# Mutating a nanobody against thioredoxin-2

The target is thioredoxin-2 isoform X1 from Eurytemora carolleeae: MYGRIRQVRSIFDFESELSMSGSSLIVVHFFARWSGPSQMIKTELERLASHHPDTVFVEVDVDGCERIAERYEISTLPSFLLIQNHKVITTLTGCDLFGLSEQITRNK

The starting binder is a nanobody (VHH): QVQLVESGGGLVQPGGSLRLSCAASGFTFSDYTMGWFRQDPGKEREFVAALAAKTGSTAYADSVKGRFTISRDNAKNTLYLQMNNPKPEDTAVYYCARALTKDVDDPFAVFVYWGQGTQVTVSS

This is the structural model for those sequences.
Amino acid sequence: MYGRIRQVRSIFDFESELSMSGSSLIVVHFFARWSGPSQMIKTELERLASHHPDTVFVEVDVDGCERIAERYEISTLPSFLLIQNHKVITTLTGCDLFGLSEQITRNK
Amino acid sequence: QVQLVESGGGLVQPGGSLRLSCAASGFTFSDYTMGWFRQDPGKEREFVAALAAKTGSTAYADSVKGRFTISRDNAKNTLYLQMNNPKPEDTAVYYCARALTKDVDDPFAVFVYWGQGTQVTVSS
């Protein structure tokens, strides 16, 4: 089984994901390798992604992609953006994957 | 403009101690979560410790827990790293870092402003 979450490694890769997604909902997970809370949710986030095949999941390592974090004013880890049609629909902070799942379902 | 200037590096013997300082200017120091990172040549920068602005909550890399202590003096706009019982594997350039946004009361912040670094060498 492939991981459904693609790691974006540059601002160009990120913009490409936004352009290629059409009207699909995009979930962006901001993390750092050293952040315990970001690592703690990883297995469950992969499971959530597998249950939403029509939603695009990407992740951003903030230590390598500071400009993306700065653009969207991501201040704490983990954080999630929900984006559709190039617009941020909602931002979630922390480890509330139940809340994330509800937001994904609401905005499909 | 944000400036972070590290000092206090040098040569230290295993089992000794060393204190690094980071003088901060160009921003309201007390509003920001601060951190220490380190880097060996040719390797990725490694997290060492972070200290939240308001609560004083800390995070440490497992490799330094119990040996290193992060602290700050807001009156002097200075961040510190106390390095007790250093080991040869702690040899690196140490960088002071500031969080992206103010009033993040969480050591798990996004860090984007960096100093020039100070070399620490632990003799083998």
């Amino acid at each position: 089984m492939y991981g459904r979450i693609r790691q974006v490694r540059s601002i160009f890769d990120f913009e490409s994901e936004l352009s290629m997604s059409g009207s699909s909902l995009i979930v962006v997970h901001f993390f750092a390798r050293w952040s315990g809370p970001s690592q703690m949710i990883k297995t469950e986030l992969e499971r959530l992604a597998s249950h939403h095949p029509d939603t695009v999941f990407v992740e951003v390592d903030v230590d390598g992609c500071e400009r993306i974090a700065e653009r969207y004013e991501i201040s704490t880890l983990p954080s999630f953006l929900l984006i559709q049609n190039h617009k941020v629909i909602t931002t979630l902070t922390g480890c509330d994957l139940f809340g994330l799942s509800e937001q994904i379902t609401r905005n499909k | 403009q944000v400036q972070l200037v590290e000092s206090g590096g040098g040569l230290v013997q295993p089992g000794g101690s060393l204190r690094l300082s980071c003088a901060a200017s160009g921003f309201t120091f007390s509003d920001y979560t601060m951190g220490w990172f380190r880097q060996d040549p040719g390797k990725e920068r490694e997290f060492v410790a972070a200290l939240a602005a308001k609560t004083g909550s800390t995070a440490y890399a497992d490799s330094v827990k119990g040996r290193f202590t992060i602290s700050r003096d807001n009156a002097k706009n200075t961040l510190y790293l106390q390095m007790n019982n250093p080991k040869p594997e702690d040899t690196a350039v140490y960088y002071c870092a500031r969080a992206l946004t103010k009033d993040v009361d969480d050591p798990f912040a996004v860090f984007v402003y960096w100093g020039q670094g100070t070399q620490v060498t632990v003799s083998s």

All structures here are computed, so read every effect on binding as a prediction, not a measurement. Numbering is sequential along each chain and follows no antibody scheme.

## The site

The target offers a loop from Glu73 to Leu77, a neighboring helix bearing Glu66, Ala69 and Glu70, and a patch around Trp34 and Pro37.

The nanobody's CDR3 loop lies along the target loop, with backbone hydrogen bonds from binder Phe108 to target Leu77 and from binder Val110 to target Ser75. Binder Phe37, Phe47, Phe108 and Phe111 gather around target Trp34. Each design is made from, and compared with, the best so far, called the parent sequence.

## Threonine 101 to phenylalanine

Changing binder threonine 101 to phenylalanine scores far above the starting sequence. In this CDR3 position, threonine meets only target Ser75, whereas the ring also reaches Glu70, Glu73 and Ile74. Elsewhere, binder Leu100 gains target Ala69 and binder Asp106 gains target Thr76, while binder Phe108 loses target Ser35. Burying more surface plausibly helps. This design becomes the parent sequence.

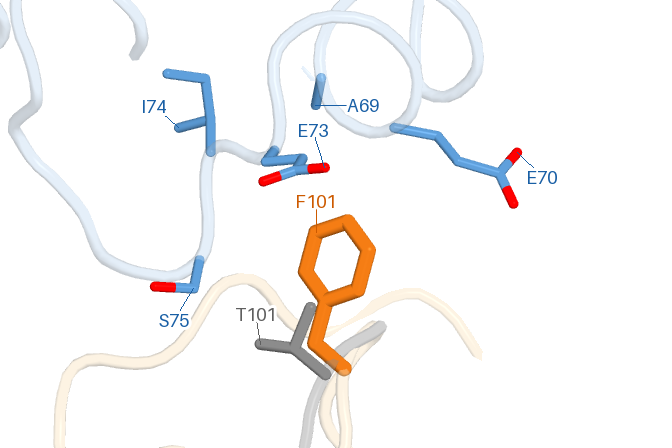
Threonine 101 (old side chain, gray) to phenylalanine (new, orange), with target Glu70, Glu73, Ile74 and Ser75 in blue. Throughout, dashed lines are the polar contacts of just the one model drawn; the text follows the consensus of the predictions, so the two can differ.

## Leucine 100 to phenylalanine

Leucine 100 to phenylalanine is computed to be strongly unfavorable. The CDR3 leucine rests against Ala69 and Glu70 of the target helix, and the mutant cannot be placed reliably. A rigid ring may fit this surface poorly.

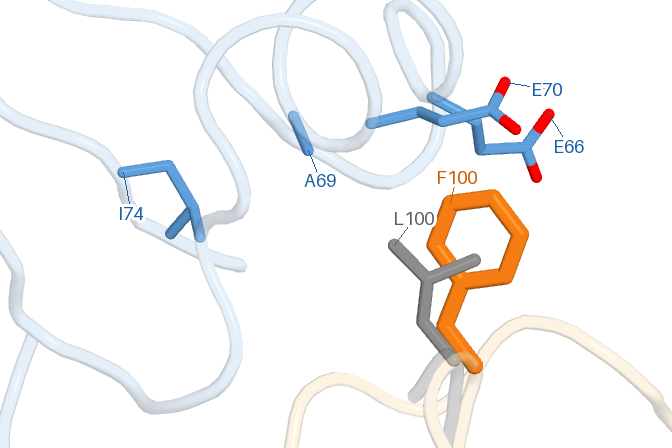
Leucine 100 to phenylalanine, beside target Glu66, Ala69, Glu70 and Ile74.

## Phenylalanine 101 to methionine

With phenylalanine 101 changed to methionine, the design scores about level with the parent sequence. Methionine retains target Glu73 and Ser75 but gives up Glu70 and Ile74, suggesting that the ring's wider reach is dispensable. Phe101 stays.

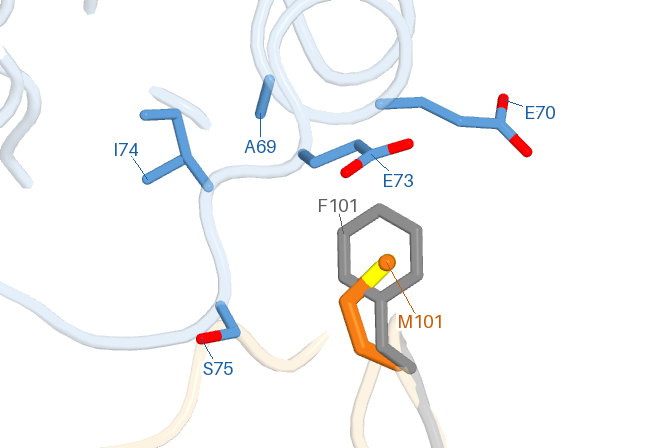
Phenylalanine 101 to methionine, near target Glu70, Glu73, Ile74 and Ser75.

## Valine 104 to glycine

Valine 104 to glycine makes binding less likely, by the model. This CDR3 valine only grazes target Ser75 and Thr76, and glycine holds no lasting contact. Binder Leu100 also loses target Ala69, while binder Phe108 regains target Ser35. These shifts suggest that a more flexible loop settles differently.

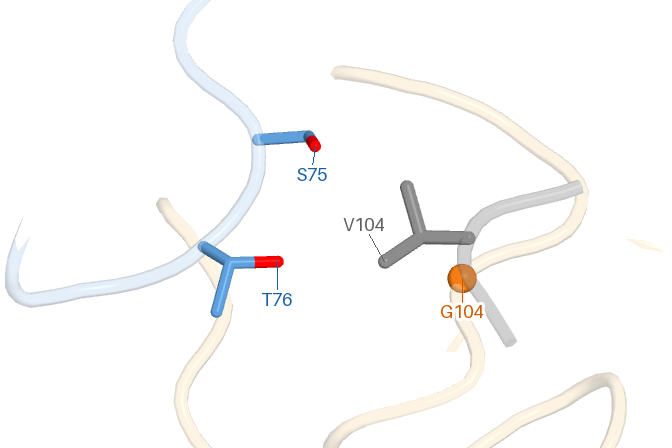
Valine 104 to glycine, with target Ser75 and Thr76.

## Phenylalanine 101 to arginine

Phenylalanine 101 to arginine scores above the parent sequence. Like methionine, arginine lies against target Glu73 and Ser75 without the ring's contacts to Glu70 and Ile74, but it adds a hydrogen bond to Ser75. That bond, and perhaps positive charge near the target's glutamates, could explain the gain. Arg101 is carried forward.

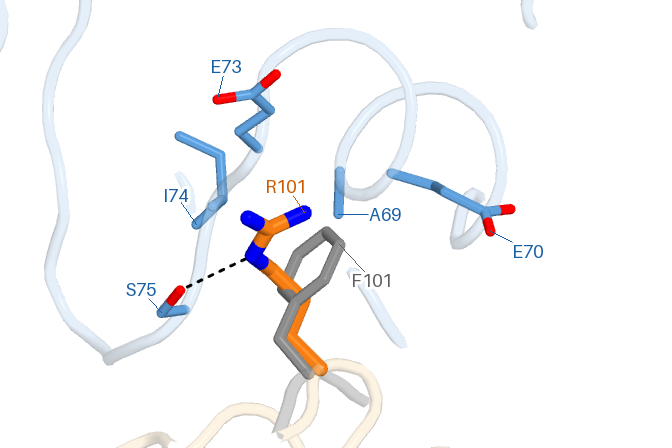
Phenylalanine 101 to arginine, alongside target Glu70, Glu73, Ile74 and Ser75.

## Leucine 100 to arginine

By the model, leucine 100 to arginine leaves the nanobody much less likely to bind. Arginine keeps target Glu70 and hydrogen bonds to the Ile74 backbone, but loses Ala69. Binder Arg101 also loses its hydrogen bond to target Ser75. Even beside an acidic helix, added positive charge apparently cannot replace leucine's nonpolar fit.

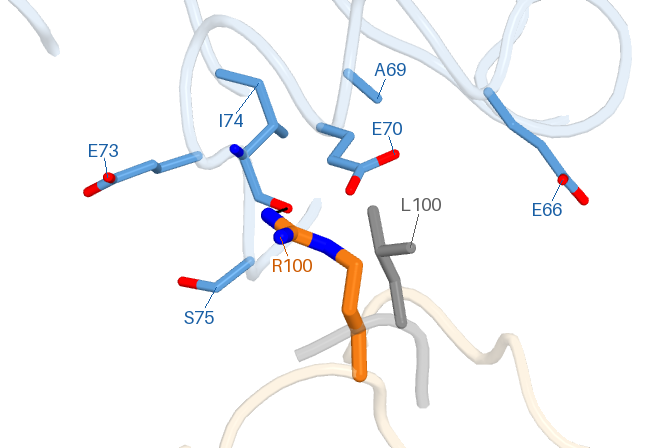
Leucine 100 to arginine, with target Ala69, Glu70, Ile74 and Ser75.

## Valine 110 to arginine

Valine 110 to arginine scores far below the parent sequence. This CDR3 valine nestles among target Val62, Ile74, Ser75, Thr76 and Leu77, and its backbone pairs with Ser75. The mutant has no dependable binding geometry, probably because a long, charged side chain suits this compact, largely nonpolar hollow badly.

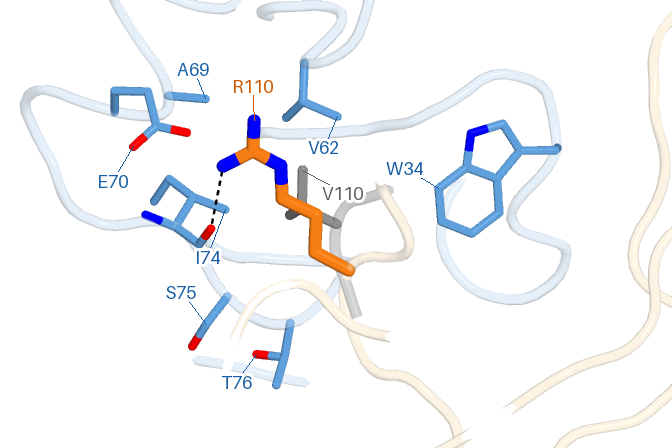
Valine 110 to arginine, among target Trp34, Val62, Ile74, Ser75 and Thr76.

## Phenylalanine 108 to leucine

Phenylalanine 108 to leucine is computed to be roughly neutral. Either CDR3 residue touches target Pro37 and makes the backbone hydrogen bond to Leu77, so an aromatic ring seems unnecessary here. The parent sequence keeps Phe108.

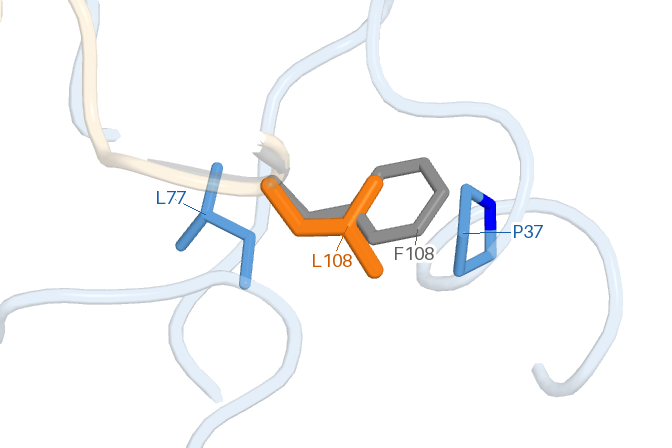
Phenylalanine 108 to leucine, beside target Pro37 and Leu77.

## Alanine 109 to aspartate and phenylalanine 111 to methionine

Together, alanine 109 to aspartate and phenylalanine 111 to methionine score far below the parent sequence. Within CDR3, Ala109 brushes target Trp34, Ser75 and Thr76, while Phe111 leans on Trp34. The mutant's placement is uncertain. Burying a charge or losing aromatic packing could each be costly, and this design cannot separate them.

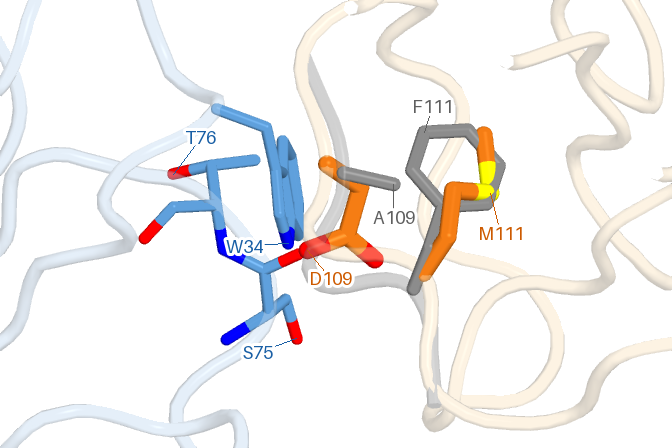
Alanine 109 to aspartate and phenylalanine 111 to methionine, overlaid on the parent's pose near target Trp34, Ser75 and Thr76.

## Arginine 101 to phenylalanine and phenylalanine 108 to asparagine

Combining arginine 101 to phenylalanine with phenylalanine 108 to asparagine is computed to be favorable, and both mutations enter the parent sequence. Phe101 trades the hydrogen bond to target Ser75 for renewed contact with Glu70 and Ile74. Asn108 leaves target Pro37 but preserves the backbone bond to Leu77.

This design differs only at 108 from the earlier Phe101 parent, which scores below the Arg101 version. That points to asparagine as the source of the gain, though its contacts do not show why.

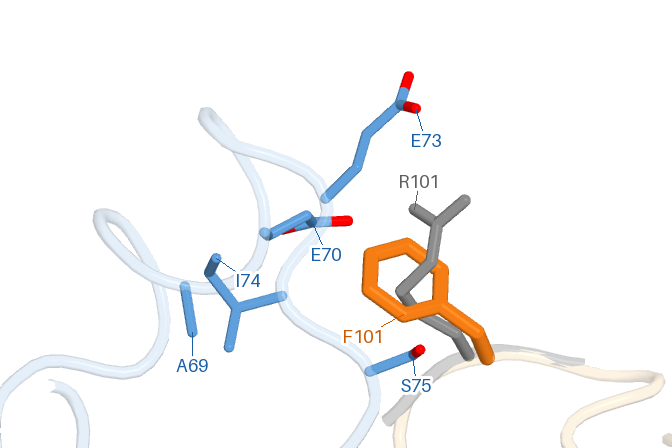
Arginine 101 to phenylalanine, with target Glu70, Glu73, Ile74 and Ser75.

## Valine 104 to alanine

Valine 104 to alanine makes predicted binding much less likely. Both residues touch target Ser75, so the contacts leave the drop unexplained. Valine's branched side chain may help shape CDR3.

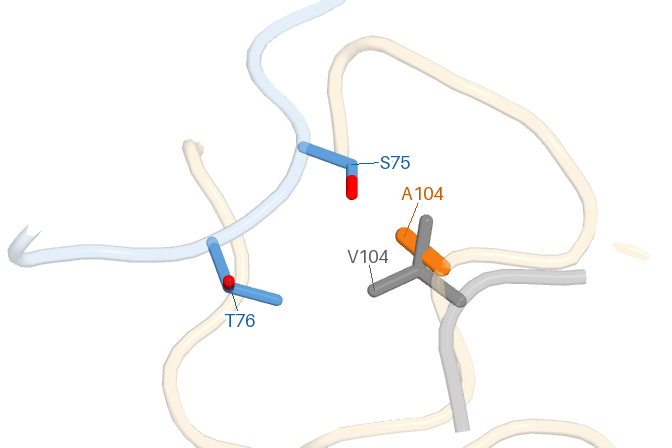
Valine 104 to alanine, near target Ser75 and Thr76.

## Asparagine 108 to glycine

The mutation of asparagine 108 to glycine scores far below the parent sequence. The backbone hydrogen bond to target Leu77 survives, so no lost contact accounts for this. Glycine's extra freedom might make the bound loop shape costlier to adopt.

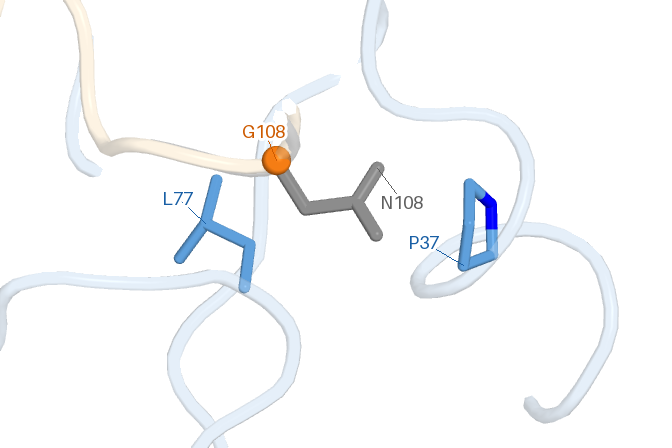
Asparagine 108 to glycine, with target Pro37 and Leu77.

## Asparagine 108 to aspartate

Asparagine 108 to aspartate is computed to be highly unfavorable. Where asparagine pairs with the backbone of target Leu77, aspartate yields no trustworthy arrangement. The side chains are similar in size, which implicates the negative charge or the loss of the amide's hydrogen bond donor.

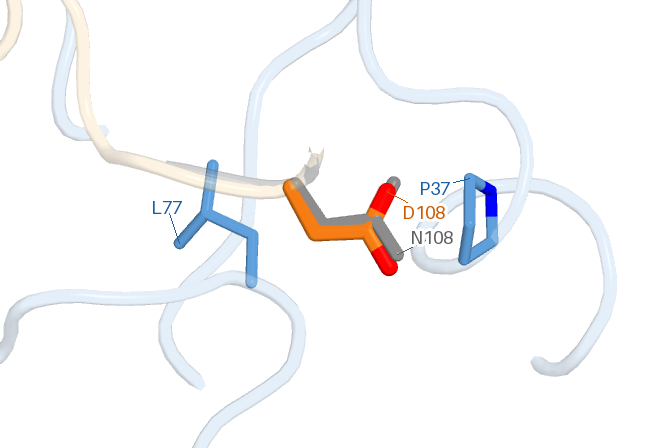
Asparagine 108 to aspartate, superimposed on the parent's pose beside target Pro37 and Leu77.

## Valine 110 to glutamine

After valine 110 is changed to glutamine, binding is far less likely, by the model. Valine fills the hollow lined by target Val62, Ile74 and Leu77, whereas the mutant finds no convincing position. Glutamine is neutral, so length or polarity may be the problem it shares with arginine.

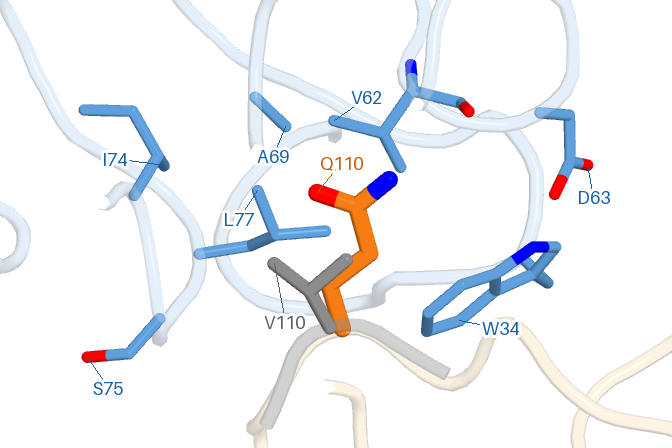
Valine 110 to glutamine, laid onto the parent's pose among target Val62, Ile74, Ser75 and Leu77.

## Alanine 52 to leucine

Alanine 52 to leucine scores above the parent sequence and is carried forward. Neither residue at this CDR2 position stays in touch with the target, but binder framework residue Trp114 now meets target Trp34. The benefit may be indirect, perhaps through packing within the nanobody.

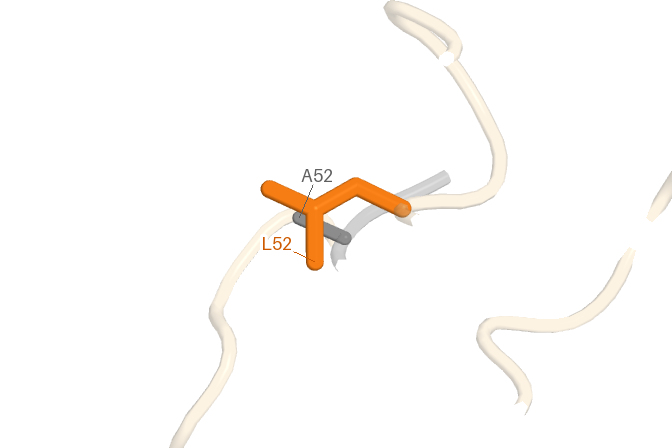
Alanine 52 to leucine, with no target residue near enough to draw.

## Valine 104 to aspartate

The model finds valine 104 to aspartate very unfavorable. Valine touches target Ser75, while the mutant complex is too uncertain to read. As with glycine and alanine, losing branched, nonpolar bulk may unsettle the loop, and charge could add to the cost.

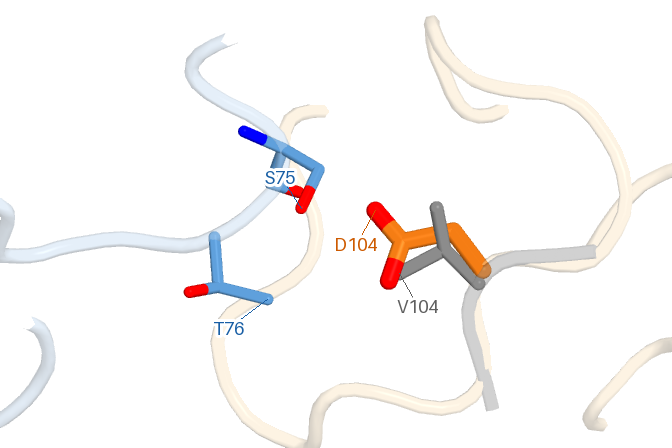
Valine 104 to aspartate, overlaid on the parent's pose by target Ser75 and Thr76.

## Phenylalanine 101 to leucine

Phenylalanine 101 to leucine leaves predicted binding essentially unchanged. Leucine keeps target Glu73 and Ser75 and drops Glu70 and Ile74, echoing methionine. A sizable side chain that reaches Glu73 appears sufficient. The parent sequence retains Phe101.

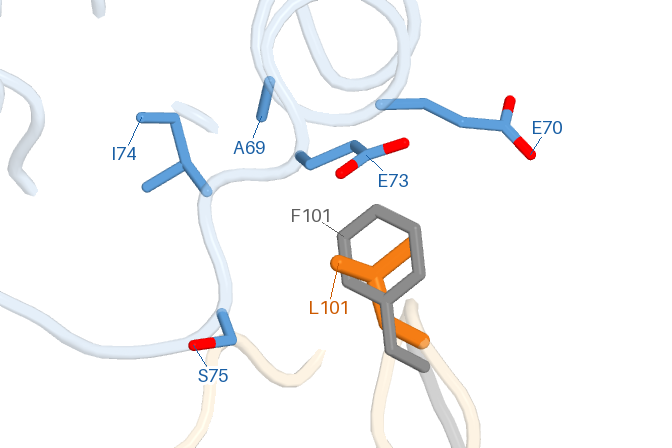
Phenylalanine 101 to leucine, beside target Glu70, Glu73, Ile74 and Ser75.

## Valine 104 to leucine and asparagine 108 to aspartate

Pairing valine 104 to leucine with asparagine 108 to aspartate scores far below the parent sequence. The original residues engage target Ser75 and Leu77 respectively, and the mutant cannot be positioned with confidence. Asp108 alone already causes a large predicted loss, so the effect of Leu104 remains unknown.

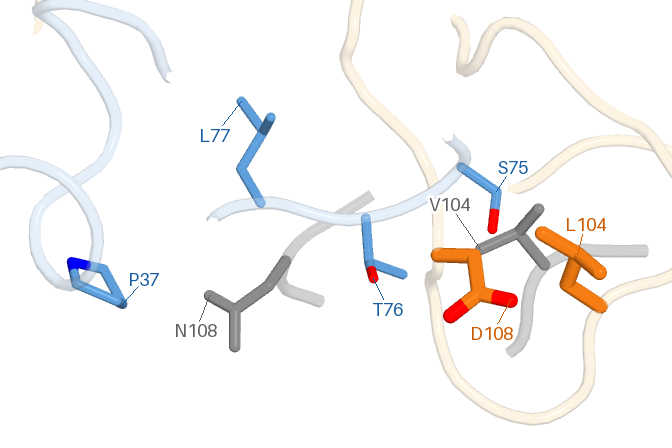
Valine 104 to leucine and asparagine 108 to aspartate, set on the parent's pose with target Pro37, Ser75, Thr76 and Leu77.

## What the predictions favor

The best design combines alanine 52 to leucine, threonine 101 to phenylalanine and phenylalanine 108 to asparagine. It scores far above the start, and its interface is modeled with confidence.

Its sequence is: QVQLVESGGGLVQPGGSLRLSCAASGFTFSDYTMGWFRQDPGKEREFVAALLAKTGSTAYADSVKGRFTISRDNAKNTLYLQMNNPKPEDTAVYYCARALFKDVDDPNAVFVYWGQGTQVTVSS

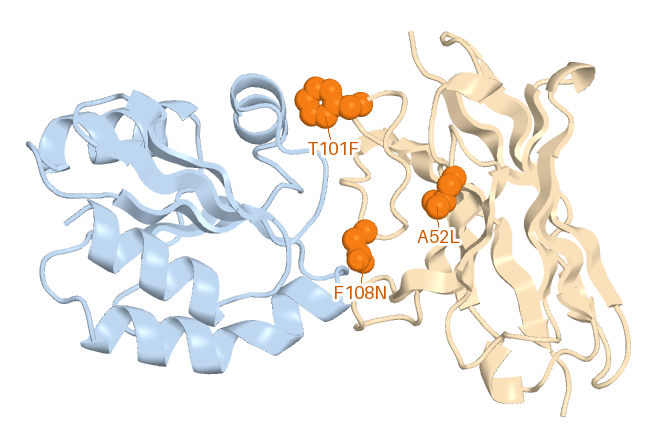
The final complex, with the target pale blue, the binder pale orange and binder Leu52, Phe101 and Asn108 as orange spheres.

The predictions favor a CDR3 whose backbone pairs with target Ser75 and Leu77, supported by aliphatic side chains: Val110 in the nonpolar hollow, Leu100 against the helix and Val104 beside target Ser75. Binder Phe37, Phe111 and Trp114 surround target Trp34, and binder Glu44 forms a salt bridge with target Arg33, though none of these is tested alone.

Binder position 101 accepts several large side chains, with arginine ahead of phenylalanine in their direct comparison. Asparagine is preferred at 108, and leucine at 52 seems to help from outside the interface. The model disfavors long polar residues at 110, phenylalanine or arginine at 100, small or acidic residues at 104 and 108, and Asp109 combined with Met111.